The target is a DUF167 domain-containing protein from the Parcubacteria group.

Target sequence: MKEYRIKVLAEQKRESVERARDGRLLVSVNAKRVEGRANERARGLVAEFLSVPVCDVSIVRGHNLPTKTIRVRTA

Starting nanobody, numbered sequentially along the chain: QVQLVESGGGLVQAGGSLRLSCAASGYTSSILAIGWFRQAPGKEREGVAAMLWRSGVELYADSVKGRFTISRDKGKNTVYLQMDSLKPEDTATYYCAARVRTSSGRYVEHWGQGTQVTVSS

Every structure and binding effect described here was predicted by computation, and none was measured.

## Design 1

The nanobody changes Leu59Ala, Val100Thr and Thr102Asp together made predicted binding far weaker than at the start. Leu59 in CDR2 had rested against target Phe49, while Val100 and Thr102 in CDR3 had no consistent contact. The variant could not be placed reliably on the target, and no single change could be blamed. The starting design remained the running best.

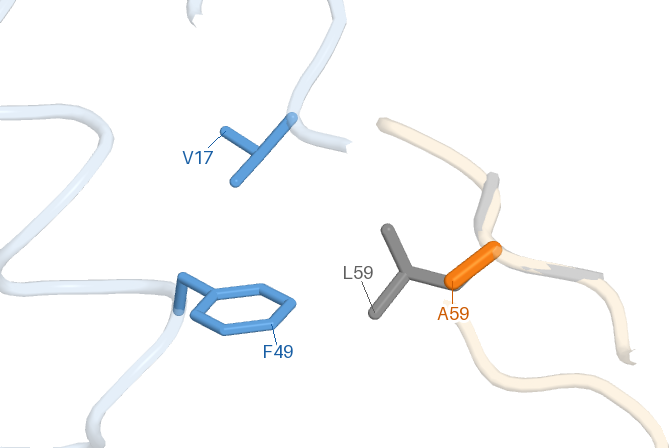
Leu59Ala is overlaid on the earlier pose near target Val17 and Phe49, with the old side chain gray, the new one orange and target residues blue. These views use one predicted model apiece and draw its polar contacts as dashes; some don't hold up in repeat predictions, and the text doesn't count them.

## Design 2

With Leu52Ile, Arg106Gly and Tyr107His, predicted affinity was much lower, and the set was dropped. Leu52 in CDR2 had packed against target Glu48 and Phe49. In CDR3, Tyr107 had leaned on target Ser51, and Arg106 had only grazed target Thr74 and Ala75. No dependable pose emerged. Isoleucine branches closer to the backbone than leucine and may have fitted poorly, but the CDR3 changes could also have been responsible.

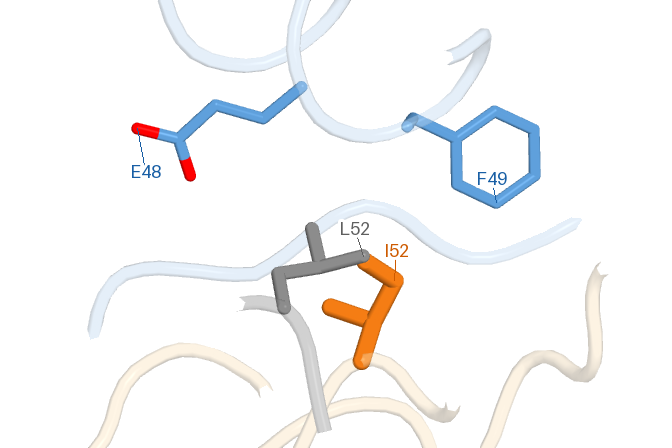
Leu52Ile is shown beside target Glu48 and Phe49.

## Design 3

Arg106Lys alone left predicted affinity about the same. Arginine had brushed target Thr74 and Ala75, and lysine brushed only Ala75, so a peripheral positive side chain was exchanged for another. Elsewhere, nanobody Lys65 gained a salt bridge to target Glu18, without a net benefit. The change was not kept.

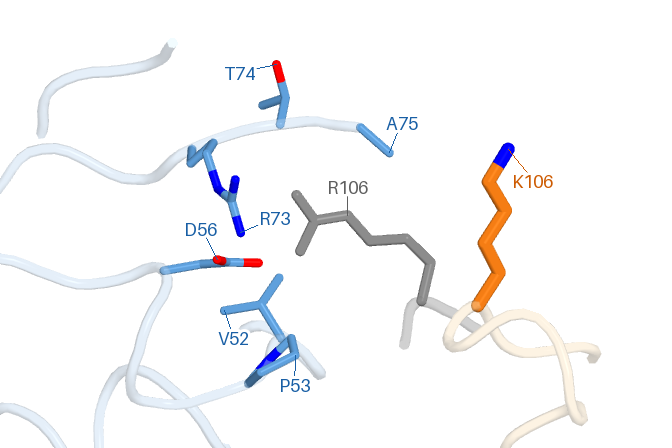
Arg106Lys is shown near target Thr74, Ala75 and their neighbors.

## Design 4

Arg101Lys, in CDR3, was computed to be strongly unfavorable and was discarded. Arg101 had made only glancing contact with target Pro53, yet the lysine variant had no trustworthy pose. The charge was preserved, and so light a contact did not explain the loss.

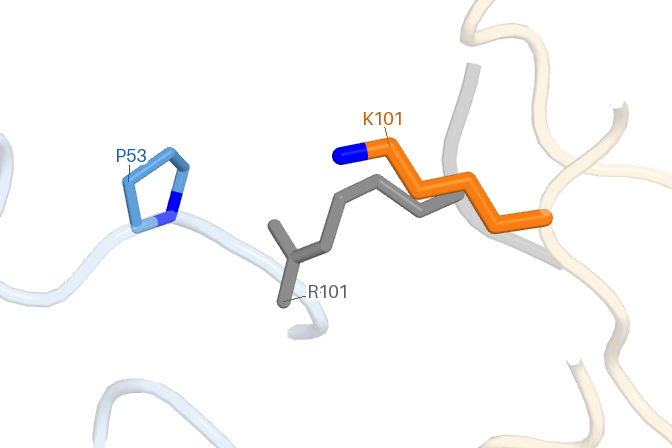
Arg101Lys is shown next to target Pro53.

## Design 5

Combining Ala33Ile, Val57Ala and Glu58Phe gave stronger predicted binding, and this design became the running best. The nanobody shifted on the target. In CDR2, Glu58 had lacked a steady contact, whereas Phe58 lay against target Arg14, Glu15 and Ser16, and its backbone hydrogen-bonded to the backbone of target Glu15 and Val17. Val57 had skimmed that same strand and target Leu45, while the smaller Ala57 packed against target Glu15 and Leu45.

In CDR1, Ile33 lightly touched target Glu48, Phe49 and Ser51, where alanine had made no regular contact. Framework Lys65 also formed a salt bridge with target Glu18. A plausible reading was that less bulk at 57 and the loss of a negative charge at 58 let CDR2 settle along an acidic strand, though the changes were not tested separately.

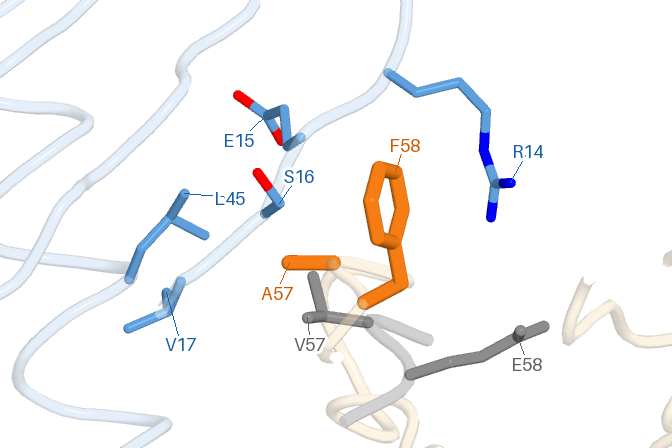
Val57Ala and Glu58Phe are shown with target Arg14, Glu15, Ser16, Val17 and Leu45.

## Design 6

Leu32Phe, Leu52Tyr and Trp53Phe made predicted binding much weaker than for the running best and were set aside. Leu32 in CDR1 had been at the fringe of target Glu48 and Ser51. Leu52 had packed on target Glu48 and Phe49, and the backbone of Trp53 had hydrogen-bonded to that glutamate. The variant's placement was uncertain. Rings replacing the leucines may have crowded the target helix, although the effect of losing tryptophan could not be separated out.

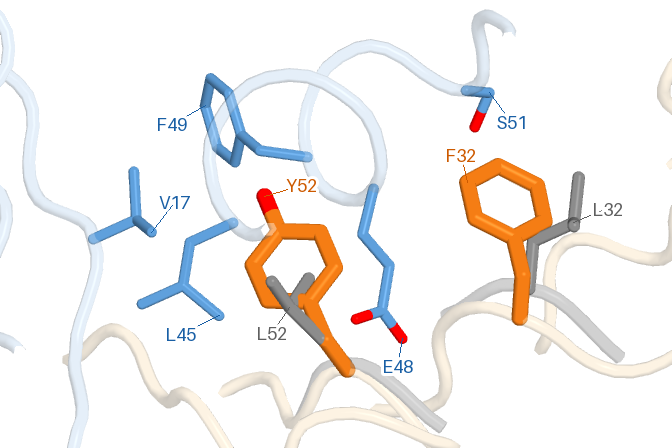
Leu52Tyr and Leu32Phe are overlaid on the earlier pose near target Leu45, Glu48, Phe49 and Ser51.

## Design 7

Leu59Ala, this time alone, resulted in higher predicted affinity and joined the running best. Leucine had packed against target Val17 and Phe49. Alanine packed against target Glu18 instead, and the backbone of the adjacent framework residue Tyr60 gained a hydrogen bond to Glu18. The shorter side chain probably let this stretch approach the target strand, which outweighed the lost hydrophobic contact. The same change had been part of Design 1, but with other partners and before the pose shifted.

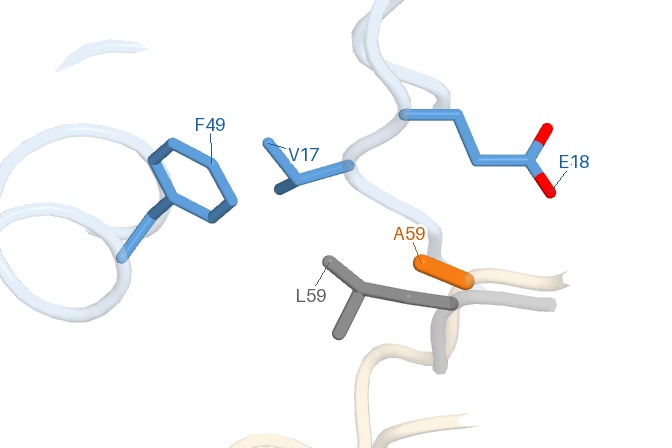
Leu59Ala is shown with target Val17, Glu18 and Phe49.

## Design 8

Predicted affinity was far lower with Ala59Lys, so alanine stayed. Ala59 had sat against target Glu18, and a lysine might in principle have paired with that acid, but no convincing pose was found. As with leucine, a longer side chain may have obstructed the approach to the strand, here with the added cost of confining a charge.

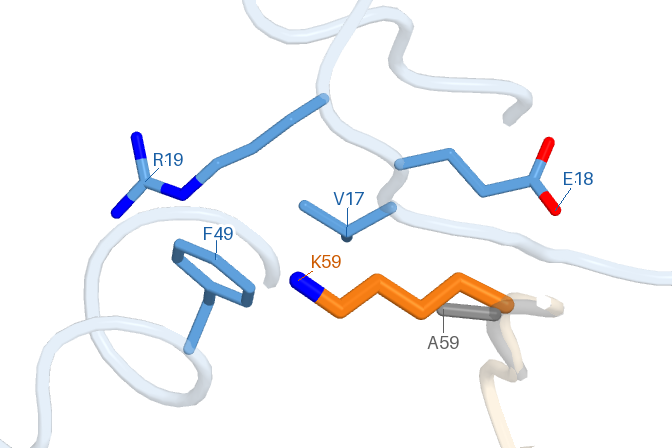
Ala59Lys is overlaid on the earlier pose near target Val17, Glu18, Arg19 and Phe49.

## Design 9

Phe58Val was computed to be highly unfavorable and was not retained. Phenylalanine had covered target Arg14, Glu15 and Ser16 while its backbone paired with the strand. Valine could in principle make the same backbone bonds, yet the complex was no longer modelled with confidence. This suggested that the broad ring mattered, and that being hydrophobic and suited to a strand was not enough.

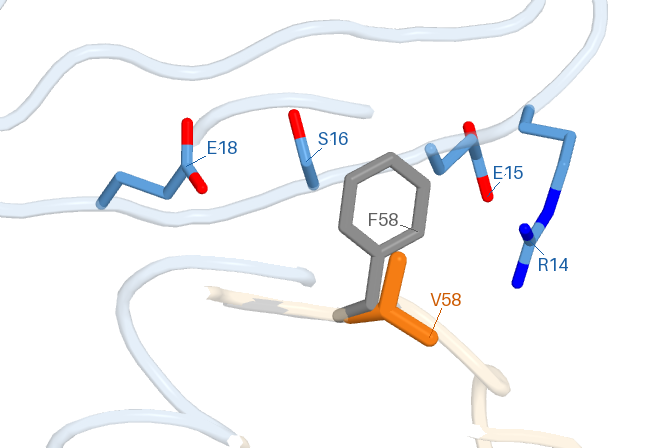
Phe58Val is overlaid on the earlier pose beside target Arg14, Glu15, Ser16 and Glu18.

## Design 10

Arg99Leu, in CDR3, led to much weaker predicted binding, and arginine was kept. Arg99 had hydrogen-bonded to target Ser51, in the loop just past the helix. Leucine has no side-chain donor and less reach, which probably explained why the variant lacked a reliable pose.

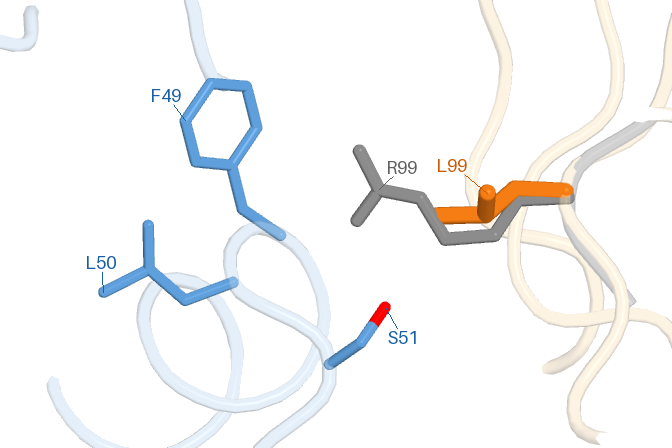
Arg99Leu is overlaid on the earlier pose near target Phe49, Leu50 and Ser51.

## Design 11

For Leu32Met, Ile33Phe and Tyr107Asp together, predicted affinity was far lower, and none was carried forward. Leu32 and Ile33 had lightly touched target Glu48 and Ser51, with Ile33 also reaching Phe49. In the running best, Tyr107 had packed on target Ser51 and hydrogen-bonded to its backbone. The variant's pose was unresolved. A ring at 33 may have been too large, or aspartate may have been a poor neighbor for backbone carbonyls at the helix end.

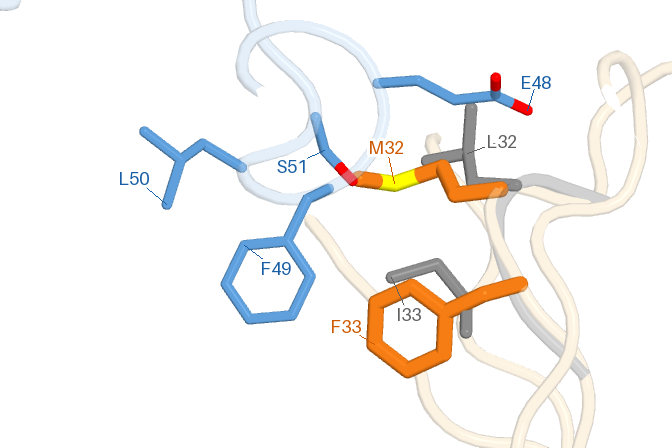
Ile33Phe and Leu32Met are overlaid on the earlier pose near target Glu48, Phe49, Leu50 and Ser51.

## Design 12

Ala57His made predicted binding far weaker and was dropped. The alanine methyl had nestled against target Glu15, Ser16 and Leu45, where strand and helix meet. With histidine, no credible arrangement was obtained, most likely because the ring needed more room than this junction offered.

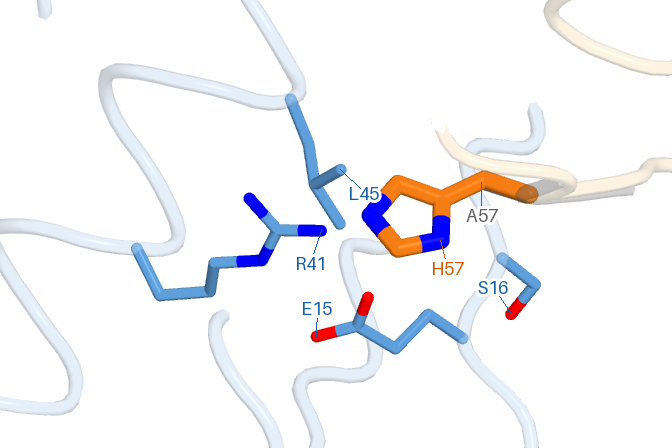
Ala57His is overlaid on the earlier pose among target Glu15, Ser16, Arg41 and Leu45.

## Design 13

Arg54Phe, in CDR2, was computed to be very unfavorable, leaving the running best as it was. Arg54 had hydrogen-bonded to target Glu48 through its backbone, which phenylalanine could also do, so that contact did not explain the loss of a well-defined pose. Removing a positive charge near the glutamate, or disturbing the loop's shape, were possible causes.

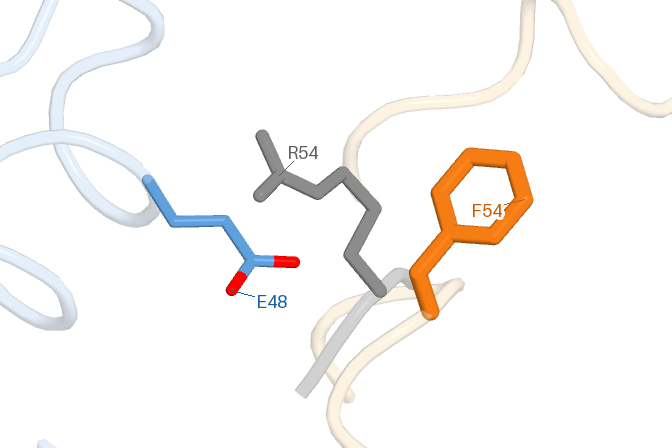
Arg54Phe is overlaid on the earlier pose beside target Glu48.

## Design 14

The CDR2 changes Trp53Glu, Gly56Lys and Ala57Glu gave much lower predicted affinity and were discarded. The Trp53 backbone had bonded to target Glu48, Gly56 had grazed target Glu15, and Ala57 had packed on target Glu15, Ser16 and Leu45. The variant could not be positioned with any certainty. New acids near the target's glutamates may have been repelled, and replacing glycine may have strained the turn, but the contributions could not be separated.

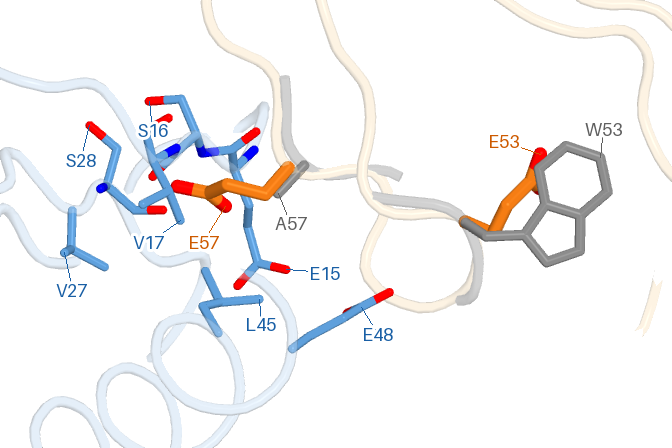
Ala57Glu and Trp53Glu are overlaid on the earlier pose near target Glu15, Ser16, Leu45 and Glu48.

## Design 15

Predicted binding was far weaker after Ser55Asn, so serine remained. This CDR2 residue had held target Glu48 with both its backbone and its hydroxyl. Asparagine can also donate hydrogen bonds, but gave no dependable pose. Its longer side chain probably could not reproduce the serine's close geometry around the carboxylate.

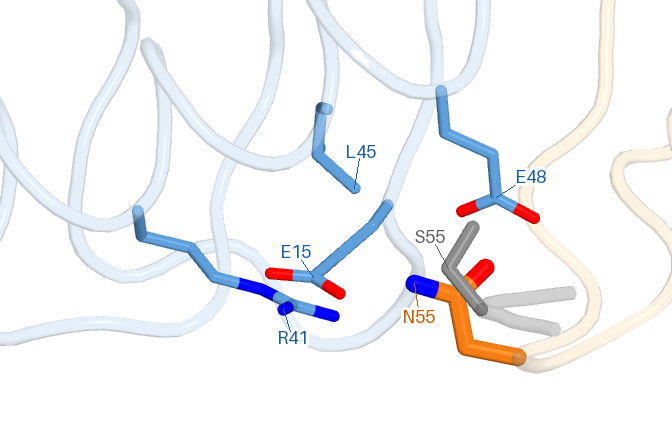
Ser55Asn is overlaid on the earlier pose near target Glu15, Arg41, Leu45 and Glu48.

## Design 16

Arg99His was computed to be strongly unfavorable and was not adopted. Arginine's hydrogen bond to target Ser51 was again at stake, and the variant had no clear placement. Histidine is polar but shorter and mostly uncharged. Together with the leucine result, this suggested a need for arginine's reach or charge.

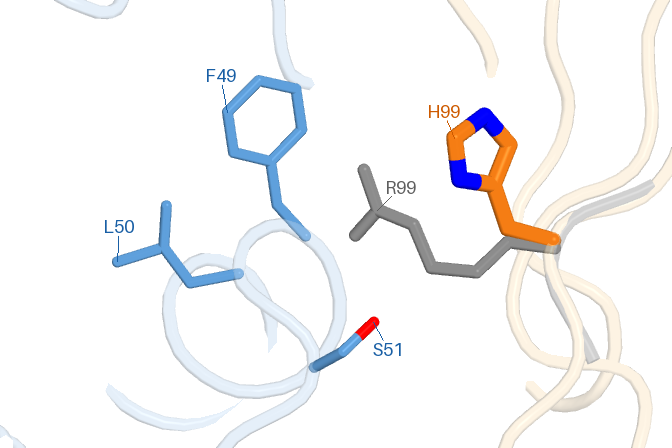
Arg99His is overlaid on the earlier pose near target Phe49, Leu50 and Ser51.

## Design 17

Tyr107Leu produced higher predicted affinity, and the design became the running best. Leucine kept the packing against target Ser51 but gave up tyrosine's hydrogen bond to its backbone. Nanobody Arg101 now bonded to that backbone, and Ile33 packed against target Phe49. The smaller side chain seemed to make room for other residues to engage the end of the helix.

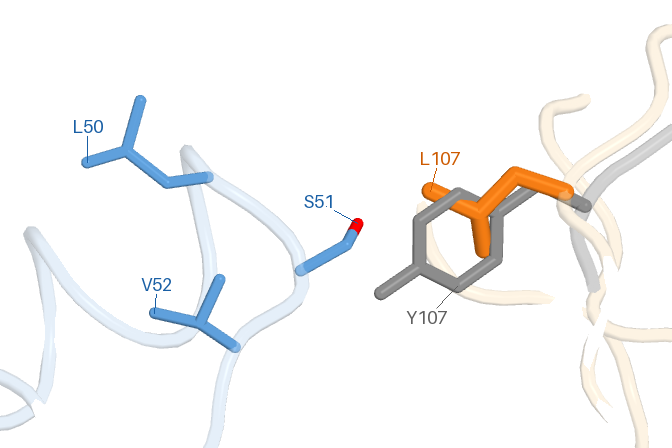
Tyr107Leu is shown beside target Leu50, Ser51 and Val52.

## Design 18

With Ser55Gly, Ala57Trp and Arg99Tyr, predicted binding was much weaker, and the set was dropped. Ser55 had hydrogen-bonded to target Glu48, Ala57 had fitted against target Glu15, Ser16 and Leu45, and Arg99 had bonded to target Ser51 and the backbone of Phe49. No reliable complex was modelled. Losing the hydroxyl, crowding position 57 or removing the arginine could each have contributed, in line with earlier single changes at these positions.

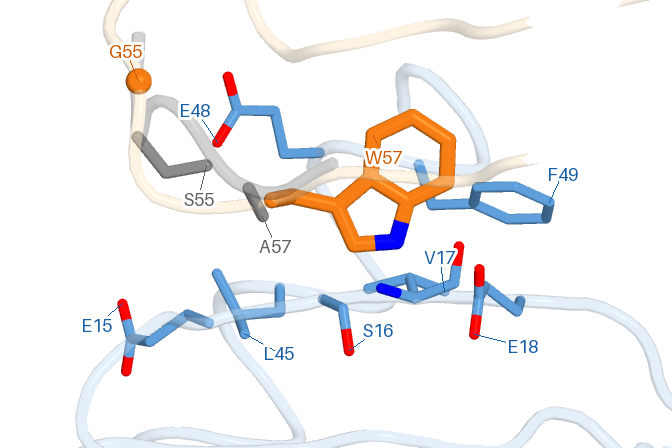
Ala57Trp and Ser55Gly are overlaid on the earlier pose near target Glu15, Ser16, Leu45 and Glu48.

## What the predictions favor

Design 17 was the best overall, carrying Ala33Ile, Val57Ala, Glu58Phe, Leu59Ala and Tyr107Leu. Its predicted affinity was much higher than that of the starting nanobody, and its interface was modelled with moderate confidence.

Final sequence: QVQLVESGGGLVQAGGSLRLSCAASGYTSSILIIGWFRQAPGKEREGVAAMLWRSGAFAYADSVKGRFTISRDKGKNTVYLQMDSLKPEDTATYYCAARVRTSSGRLVEHWGQGTQVTVSS

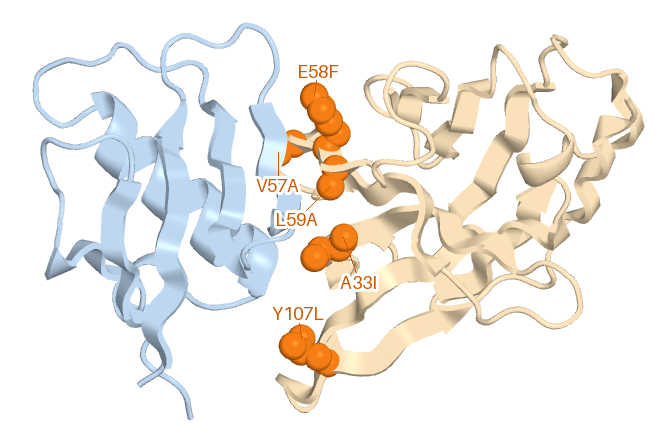
The final complex is shown with the target pale blue, the nanobody pale orange and the side chains that differ from the start as orange spheres.

Along the target's Arg14 to Glu18 stretch, the predictions favored close backbone pairing, with a broad aromatic side chain at nanobody position 58 between small ones at 57 and 59. The Tyr60 backbone and the positive Lys65 engaged target Glu18.

On the target helix, the favored design held Glu48 with the backbone of nanobody residues 53 to 55 and the short hydroxyl side chain of Ser55, while aliphatic Leu52 and Ile33 packed against target Phe49. Around target Ser51, the predictions favored long hydrogen-bond donors, Arg99 and Arg101, and leucine over tyrosine at 107.

They argued against bulk at nanobody positions 57 and 59, a smaller side chain at 58, and replacing Arg54, Ser55, Arg99 or Arg101, even with the similar residues tried at 55 and 101. Rings at 32, 33 or 52 and acids at 53, 57 or 107 were also suspect, though these were only tested in combination with other changes.